The surface this nanobody covers on its target, a CENP-V/GFA domain-containing protein from Gammaproteobacteria, is a largely hydrophobic patch of strands, bordered by a glutamine-rich loop and a proline-rich tail. All structures and binding effects described here are computed predictions rather than experimental measurements.

Target sequence: MDTDTRYPLKGSCNCGDIRYEVTAPFVAQIACHCMQCQKHTQSAFSLVGALRAGDFTITAGTPAKWTKTADSGNRIDCYFCARCGNRIYHHNPQQPQLIRLKLGTLEDNRVINPAMHIWTECKQPWYQIPEGVPSYPQQPPAKS

Starting nanobody: EVQLVESGGGLVQAGGSLRLSCVASGIDFSDAYLAWYRQPPGNERDWVATIYNDEPEYADSVKGRFTVSRDNAKNTLYLQMNSLEPEDTATYYCWDFLYDIWGQGTLVTVSS

This is the structural model for those sequences.
């Protein structure tokens, strides 16, 4: 495994129309097992990388957008490729400084390493969370 | 338990200064992604400033007037607010990204 990440990281949608760059390390990488994330990805979980908006640049194409209301009441803008349907990132307009990138769109998958798994009460039974990685039935609990 | 407690709000005249504090318990701020938000009366909560890896970032409306900082020994996040304007009137909240938790807020009123 390459321990010395070289920036910018590059990514794209499946068809190549939308391309982007990431110029600094992610704030966090998280695997979310909630039912909405399973539907959203049509998979076991969503792999999300939080990063500062200033470290993310669309370099080609223009993503389409649809907006959902999260359980928190926040409106979330979901950006995707209109041609191939591939989701690229989510953005909360009330948190303009953050981008939530769909990590599976990165060209170099060796940089993907979630620090935790959340909403594991919804985890598909066949999947086994790697030993030593923190996991939580829902959001991480407050510490005493 | 994890708690964030804001303080330092109050009434100040336009052009004045205030320093807000957010004291954390139950979490270690040293590597945290921390932000200040504000909610003007009757409006949505707006992002003000973030600090992560000792690198601050500011909303355009406060850049040059506000400074975010932290004191890891005191587990405290600060917001120094200078050249205050009536439009800065709001309840100010601190926020921790990892736990997605907010303090109760501290009210800042800027009179003309």
């Amino acid at each position: 495994m390459d321990t010395d990440t070289r920036y910018p990281l590059k990514g794209s949608c499946n068809c190549g129309d939308i391309r982007y760059e990431v110029t600094a390390p992610f704030v966090a990488q998280i695997a979310c097992h909630c039912m909405q994330c399973q539907k959203h990805t049509q998979s076991a979980f969503s792999l999300v990388g939080a990063l500062r908006a200033g470290d993310f640049t669309i370099t080609a194409g223009t993503p389409a957008k649809w907006t959902k209301t999260a359980d928190s009441g926040n409106r979330i803008d979901c950006y995707f490729c209109a041609r191939c349907g591939n989701r690229i990132y989510h953005h909360n307009p009330q948190q303009p400084q953050l981008i939530r990138l769909k990590l599976g769109t990165l060209e170099d998958n060796r940089v993907i390493n979630p620090a935790m798994h959340i909403w594991t009460e919804c985890k598909q039974p066949w999947y086994q969370i790697p030993e030593g990685v923190p996991s939580y039935p829902q959001q991480p609990p407050a510490k005493s | 338990e994890v708690q964030l407690v804001e303080s330092g709000g109050g009434l100040v005249q336009a052009g004045g200064s205030l320093r807000l504090s957010c004291v954390a318990s139950g979490i270690d701020f040293s590597d945290a992604y921390l932000a200040w938000y504000r909610q003007p009366p009757g409006n949505e909560r707006d992002w003000v400033a973030t600090i992560y890896n000792d690198e601050p970032e500011y909303a355009d409306s406060v850049k040059g007037r506000f400074t975010v900082s932290r004191d890891n020994a005191k587990n405290t996040l600060y917001l120094q607010m200078n050249s205050l304007e009536p439009e800065d009137t709001a309840t100010y909240y601190c926020w921790d990204f990892l736990y997605d938790i907010w303090g109760q807020g501290t009210l800042v009123t800027v009179s003309s």

Numbering is sequential along each chain and follows no antibody scheme. Initially, binder Y33, W95 and F97 gather around target L98, while binder E55 and E57 form salt bridges with target R52. The nanobody's framework meets the target loop from Q94 to Q97. Each candidate is made from the running best and compared with it.

What happens when E57Q+Y99T changes CDR2 and CDR3 together?

Prediction: The pair is predicted to be severely damaging. Binder E57 pairs with target R52, and binder Y99 rests against target P141. Glutamine removes the charge and threonine the ring, but the candidate cannot be placed reliably on the target, and neither mutation can be blamed alone.

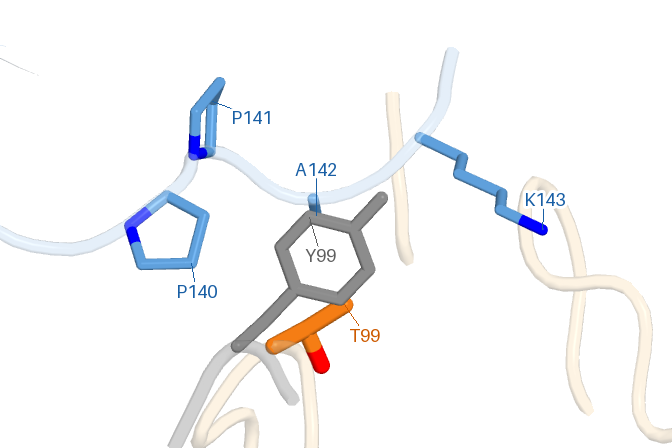
Y99T beside target P140, P141, A142 and K143, with the old side chain gray, the new one orange and target residues blue. Here and below, any dashes link polar atoms that lie close in one sampled model; the discussion ignores those that don't recur across predictions.

How does Y33L+F97L fare, with leucines in CDR1 and CDR3?

Prediction: This is a predicted loss. Both original rings lie against target V27 and L98, and binder F97 also reaches target A28 and A50. Leucines may fill this patch less completely, though there is no dependable model of the complex to confirm it.

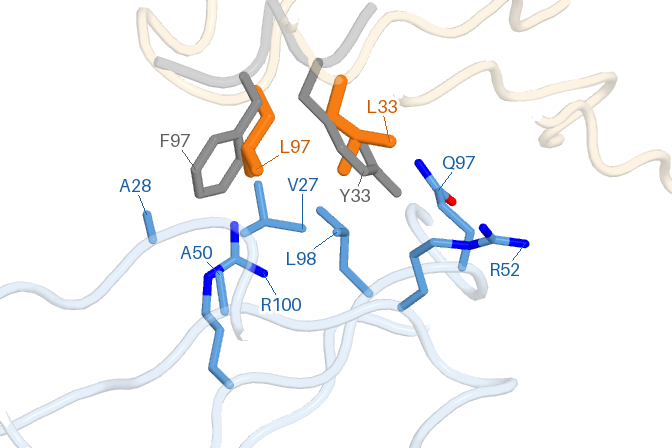
Y33L+F97L among target residues including V27, A28, A50 and L98.

What does L98K do in the binder's CDR3?

Prediction: It brings a large predicted gain and becomes the running best. Leucine sits against target M116, whereas lysine only brushes target Y136 and P140. Elsewhere, binder V2 and Y52 gain hydrogen bonds to the backbones of target A142 and V27, respectively. Lysine's light contacts hardly explain the gain, but the nanobody may settle better overall.

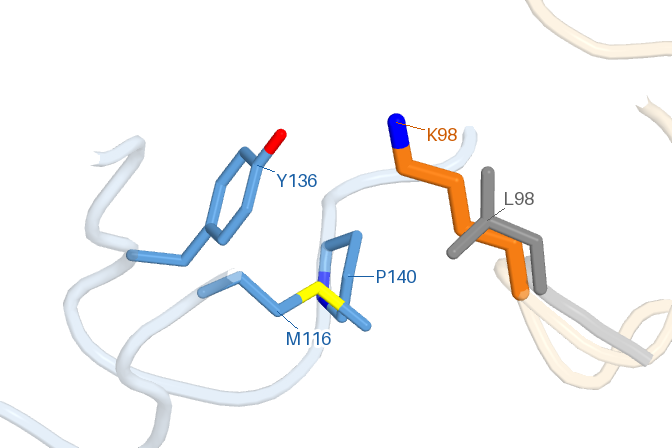
Binder L98K with target M116, Y136 and P140.

What comes of E57D, which shortens an acidic side chain in CDR2?

Prediction: The mutation is computed to be unfavorable. Glutamate lies against target R52, but aspartate scarcely reaches it, and binder T50 loses its hydrogen bond to target Q97. Since the charge is unchanged, reach appears to matter.

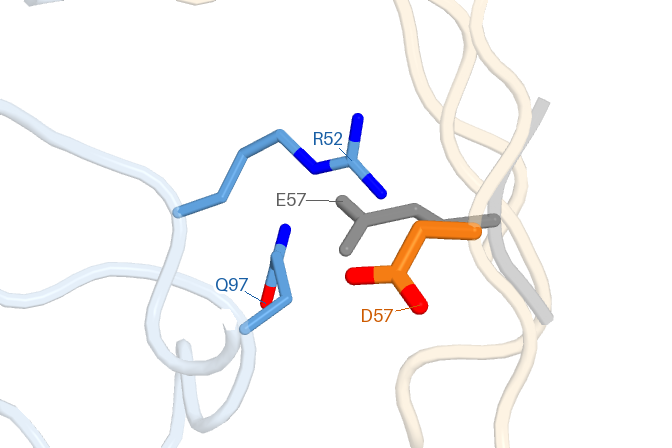
E57D with target R52 and Q97.

And T50Q, also in CDR2?

Prediction: The result is a large predicted loss. Threonine hydrogen bonds to target Q97, while the glutamine candidate has no trustworthy bound arrangement. Glutamine can make such bonds too, so its extra length may be the difficulty.

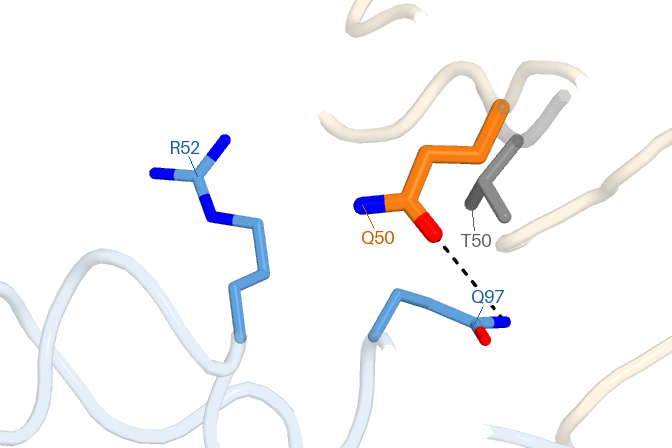
T50Q near target R52 and Q97.

What follows when Y52M+Y99E replaces tyrosines in CDR2 and CDR3?

Prediction: The combination is computed to be strongly unfavorable. Binder Y52 contacts target V27 and bonds to its backbone, while binder Y99 covers target P140 and P141. Rings often stack well on prolines, which glutamate would struggle to imitate. However, the new placement is uncertain, and the mutations' effects cannot be separated.

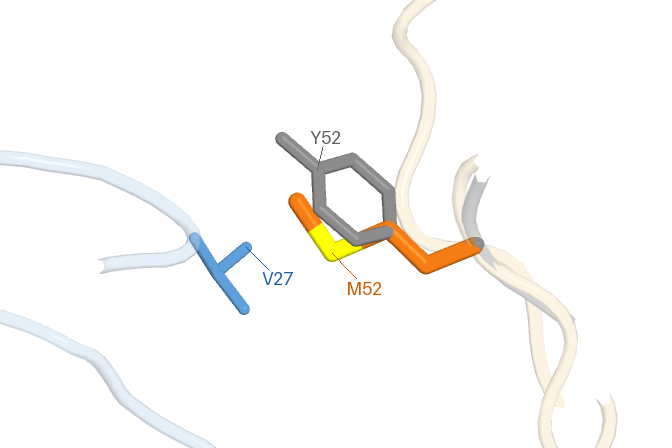
Y52M beside target V27, with the candidate laid onto the earlier design's pose.

How does Y99L, on its own in CDR3, compare?

Prediction: It is predicted to be damaging. Where tyrosine presses against target P140 and P141, leucine only grazes them and target Y136. Binder V2 loses hold of target A142, and binder Y37 loses its hydrogen bond to target Q97, although binder E55 gains contact with target R52. The prolines seem to favor a broad ring over hydrophobicity alone.

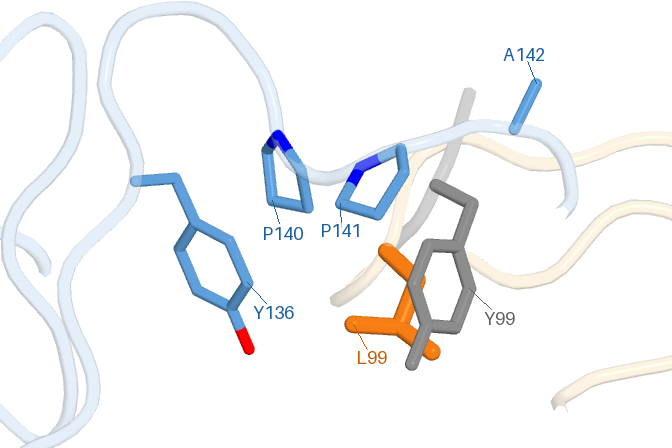
Y99L with target Y136, P140, P141 and A142.

What about the neighboring CDR2 mutations Y52F+N53K?

Prediction: Together they are predicted to be advantageous, and both join L98K in the running best. Phenylalanine keeps tyrosine's contact with target V27 but gives up the hydrogen bond. Neither asparagine nor lysine at binder position 53 touches the target consistently. The contacts do not explain the gain or show which mutation supplies it.

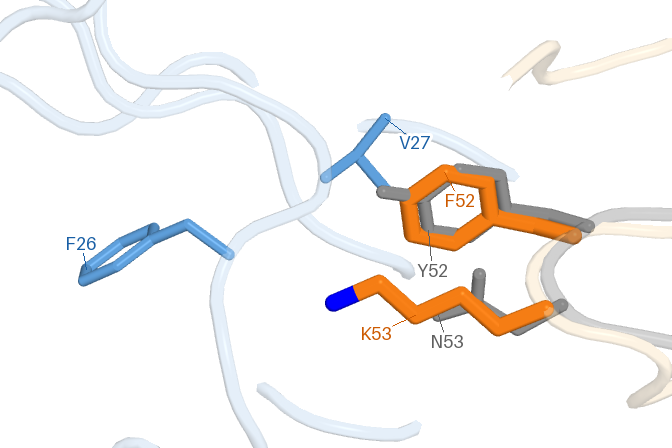
Y52F+N53K with target F26 and V27.

What is the effect of E55V+E57Q, which neutralizes a pair of CDR2 glutamates?

Prediction: A large predicted loss follows. In the running best, binder E55 forms a salt bridge with target R52, and binder E57 lies against the same arginine. The candidate finds no convincing placement. Removing both charges may leave that arginine poorly matched, but neither mutation is isolated here.

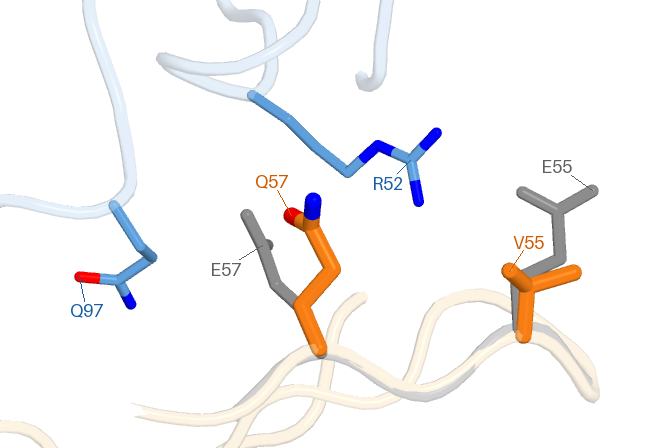
E55V+E57Q with target R52 and Q97, overlaid on the earlier design's pose.

What happens when K98L returns leucine to CDR3?

Prediction: The reversal is computed to be unfavorable, so lysine stays. Leucine trades light contact with target Y136 and P140 for packing against target M116, and binder Y37 gains a hydrogen bond to the backbone of target Q94. However, binder V2 loses its backbone bond to target A142, and binder F97 leaves target I30. Again, this position seems to act through the wider interface.

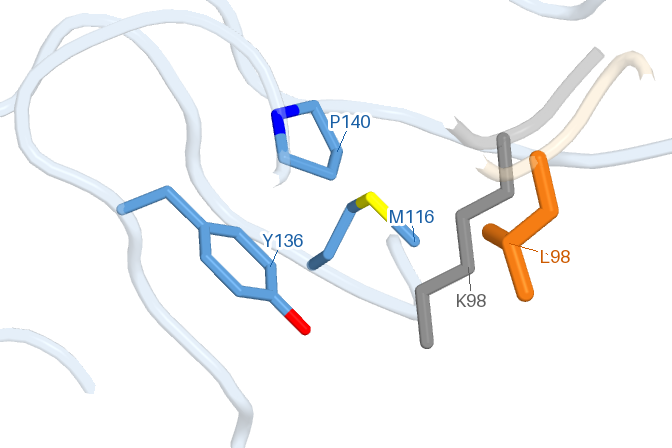
Binder K98L with target M116, Y136 and P140.

How does a charge reversal in CDR2, E55R, turn out?

Prediction: It is a predicted gain and is carried into the running best. Glutamate's salt bridge with target R52 gives way to one between the new arginine and target D55. Binder R55 also lies against target R52, with a hydrogen bond involving the backbone, and these interactions apparently outweigh the closeness of like charges. Meanwhile, binder Y99 picks up target A142, and binder F97 loses target A28.

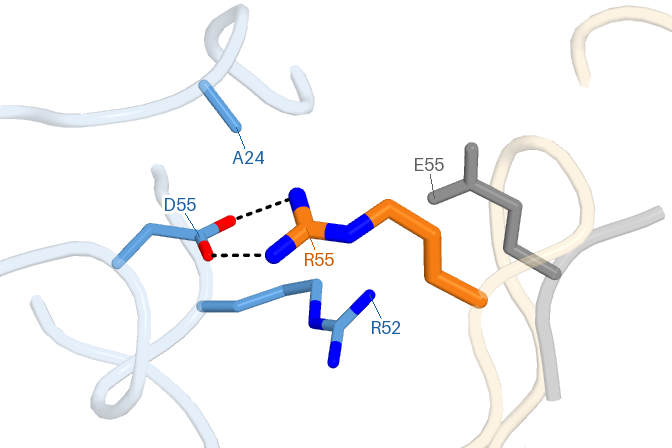
Binder E55R with target A24, R52 and D55.

What does Y33K do in CDR1?

Prediction: It is predicted to be highly damaging. Tyrosine covers target V27 and L98, and with lysine no reliable complex emerges. Burying a charge against these hydrophobic side chains is probably costly, as is losing the ring.

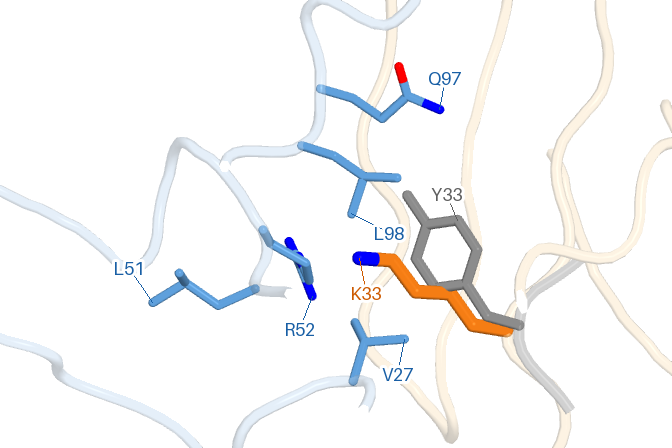
Y33K near target V27, R52, Q97 and L98, laid onto the earlier design's pose.

How does methionine compare with phenylalanine in the CDR3 mutation F97M?

Prediction: The swap is a predicted loss. Both side chains meet target A50 and L98, but methionine contacts target V27 in place of I30. Binder R55 also loses its hydrogen bond to target R52. A rigid ring may fill this patch better than a flexible chain.

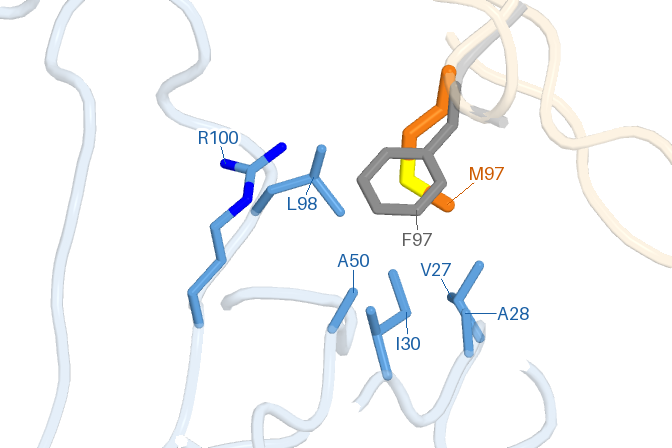
F97M among target residues including V27, I30, A50 and L98.

And W95N, at the start of CDR3?

Prediction: This is computed to be very unfavorable. Tryptophan rests on target Q95 and L98, while asparagine makes no lasting target contact. Binder Y37 picks up target Q95, but binder V2 and Y99 lose target A142 and P141, respectively. The large ring may therefore also help position the nanobody against the tail.

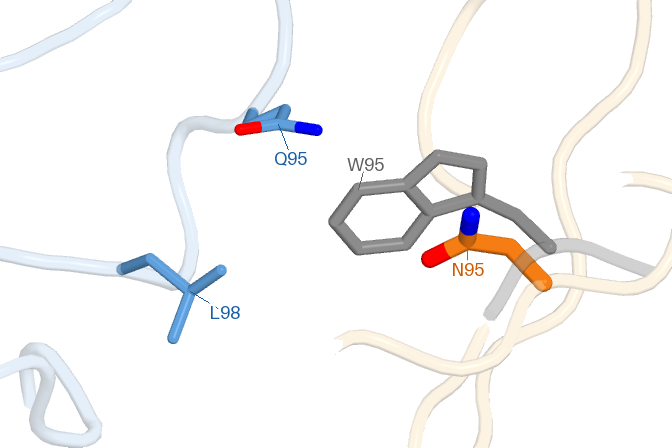
Binder W95N with target Q95 and L98.

What results from combining F97L+Y99T within CDR3?

Prediction: The pair gives a large predicted loss. Leucine keeps phenylalanine's contacts with target A50 and L98 but misses I30. Threonine merely skims target P140, where tyrosine spans P140 through A142, and binder V2 detaches from target A142. Thinner packing at both sites plausibly contributes, in unknown shares.

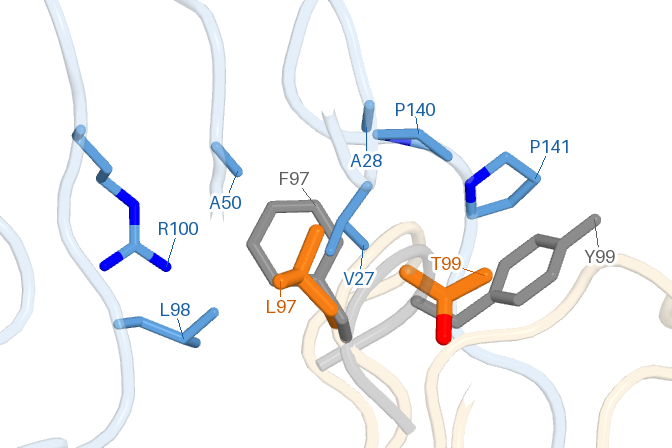
F97L+Y99T with target residues including A50, L98, P140 and P141.

The overall best design is Y52F+N53K+E55R+L98K, a large predicted gain over the start, with a confidently modelled interface.

Its sequence: EVQLVESGGGLVQAGGSLRLSCVASGIDFSDAYLAWYRQPPGNERDWVATIFKDRPEYADSVKGRFTVSRDNAKNTLYLQMNSLEPEDTATYYCWDFKYDIWGQGTLVTVSS

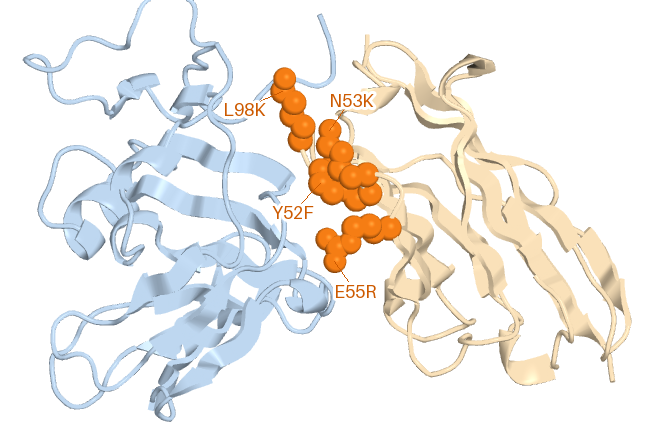
The whole final complex, with the target pale blue, the binder pale orange and side chains that differ from the start as orange spheres.

Against this target, the predictions favor aromatic side chains over the hydrophobic strands: binder Y33, F52, W95 and F97 together cover target V27, I30, A50 and L98. At the proline-rich tail, they favor binder Y99, supported by V2, and lysine over leucine at binder position 98. The binder's framework residues Y37, E44 and W47 hold the glutamine-rich loop, though no candidate tests them.

Around target R52 and D55, the preferred arrangement is a full-length glutamate at binder position 57 and an arginine at 55. Binder F52 and K53 are supported only as a pair. The predictions argue against replacing the interface rings with smaller, flexible or charged side chains, shortening binder E57, or enlarging binder T50 to glutamine.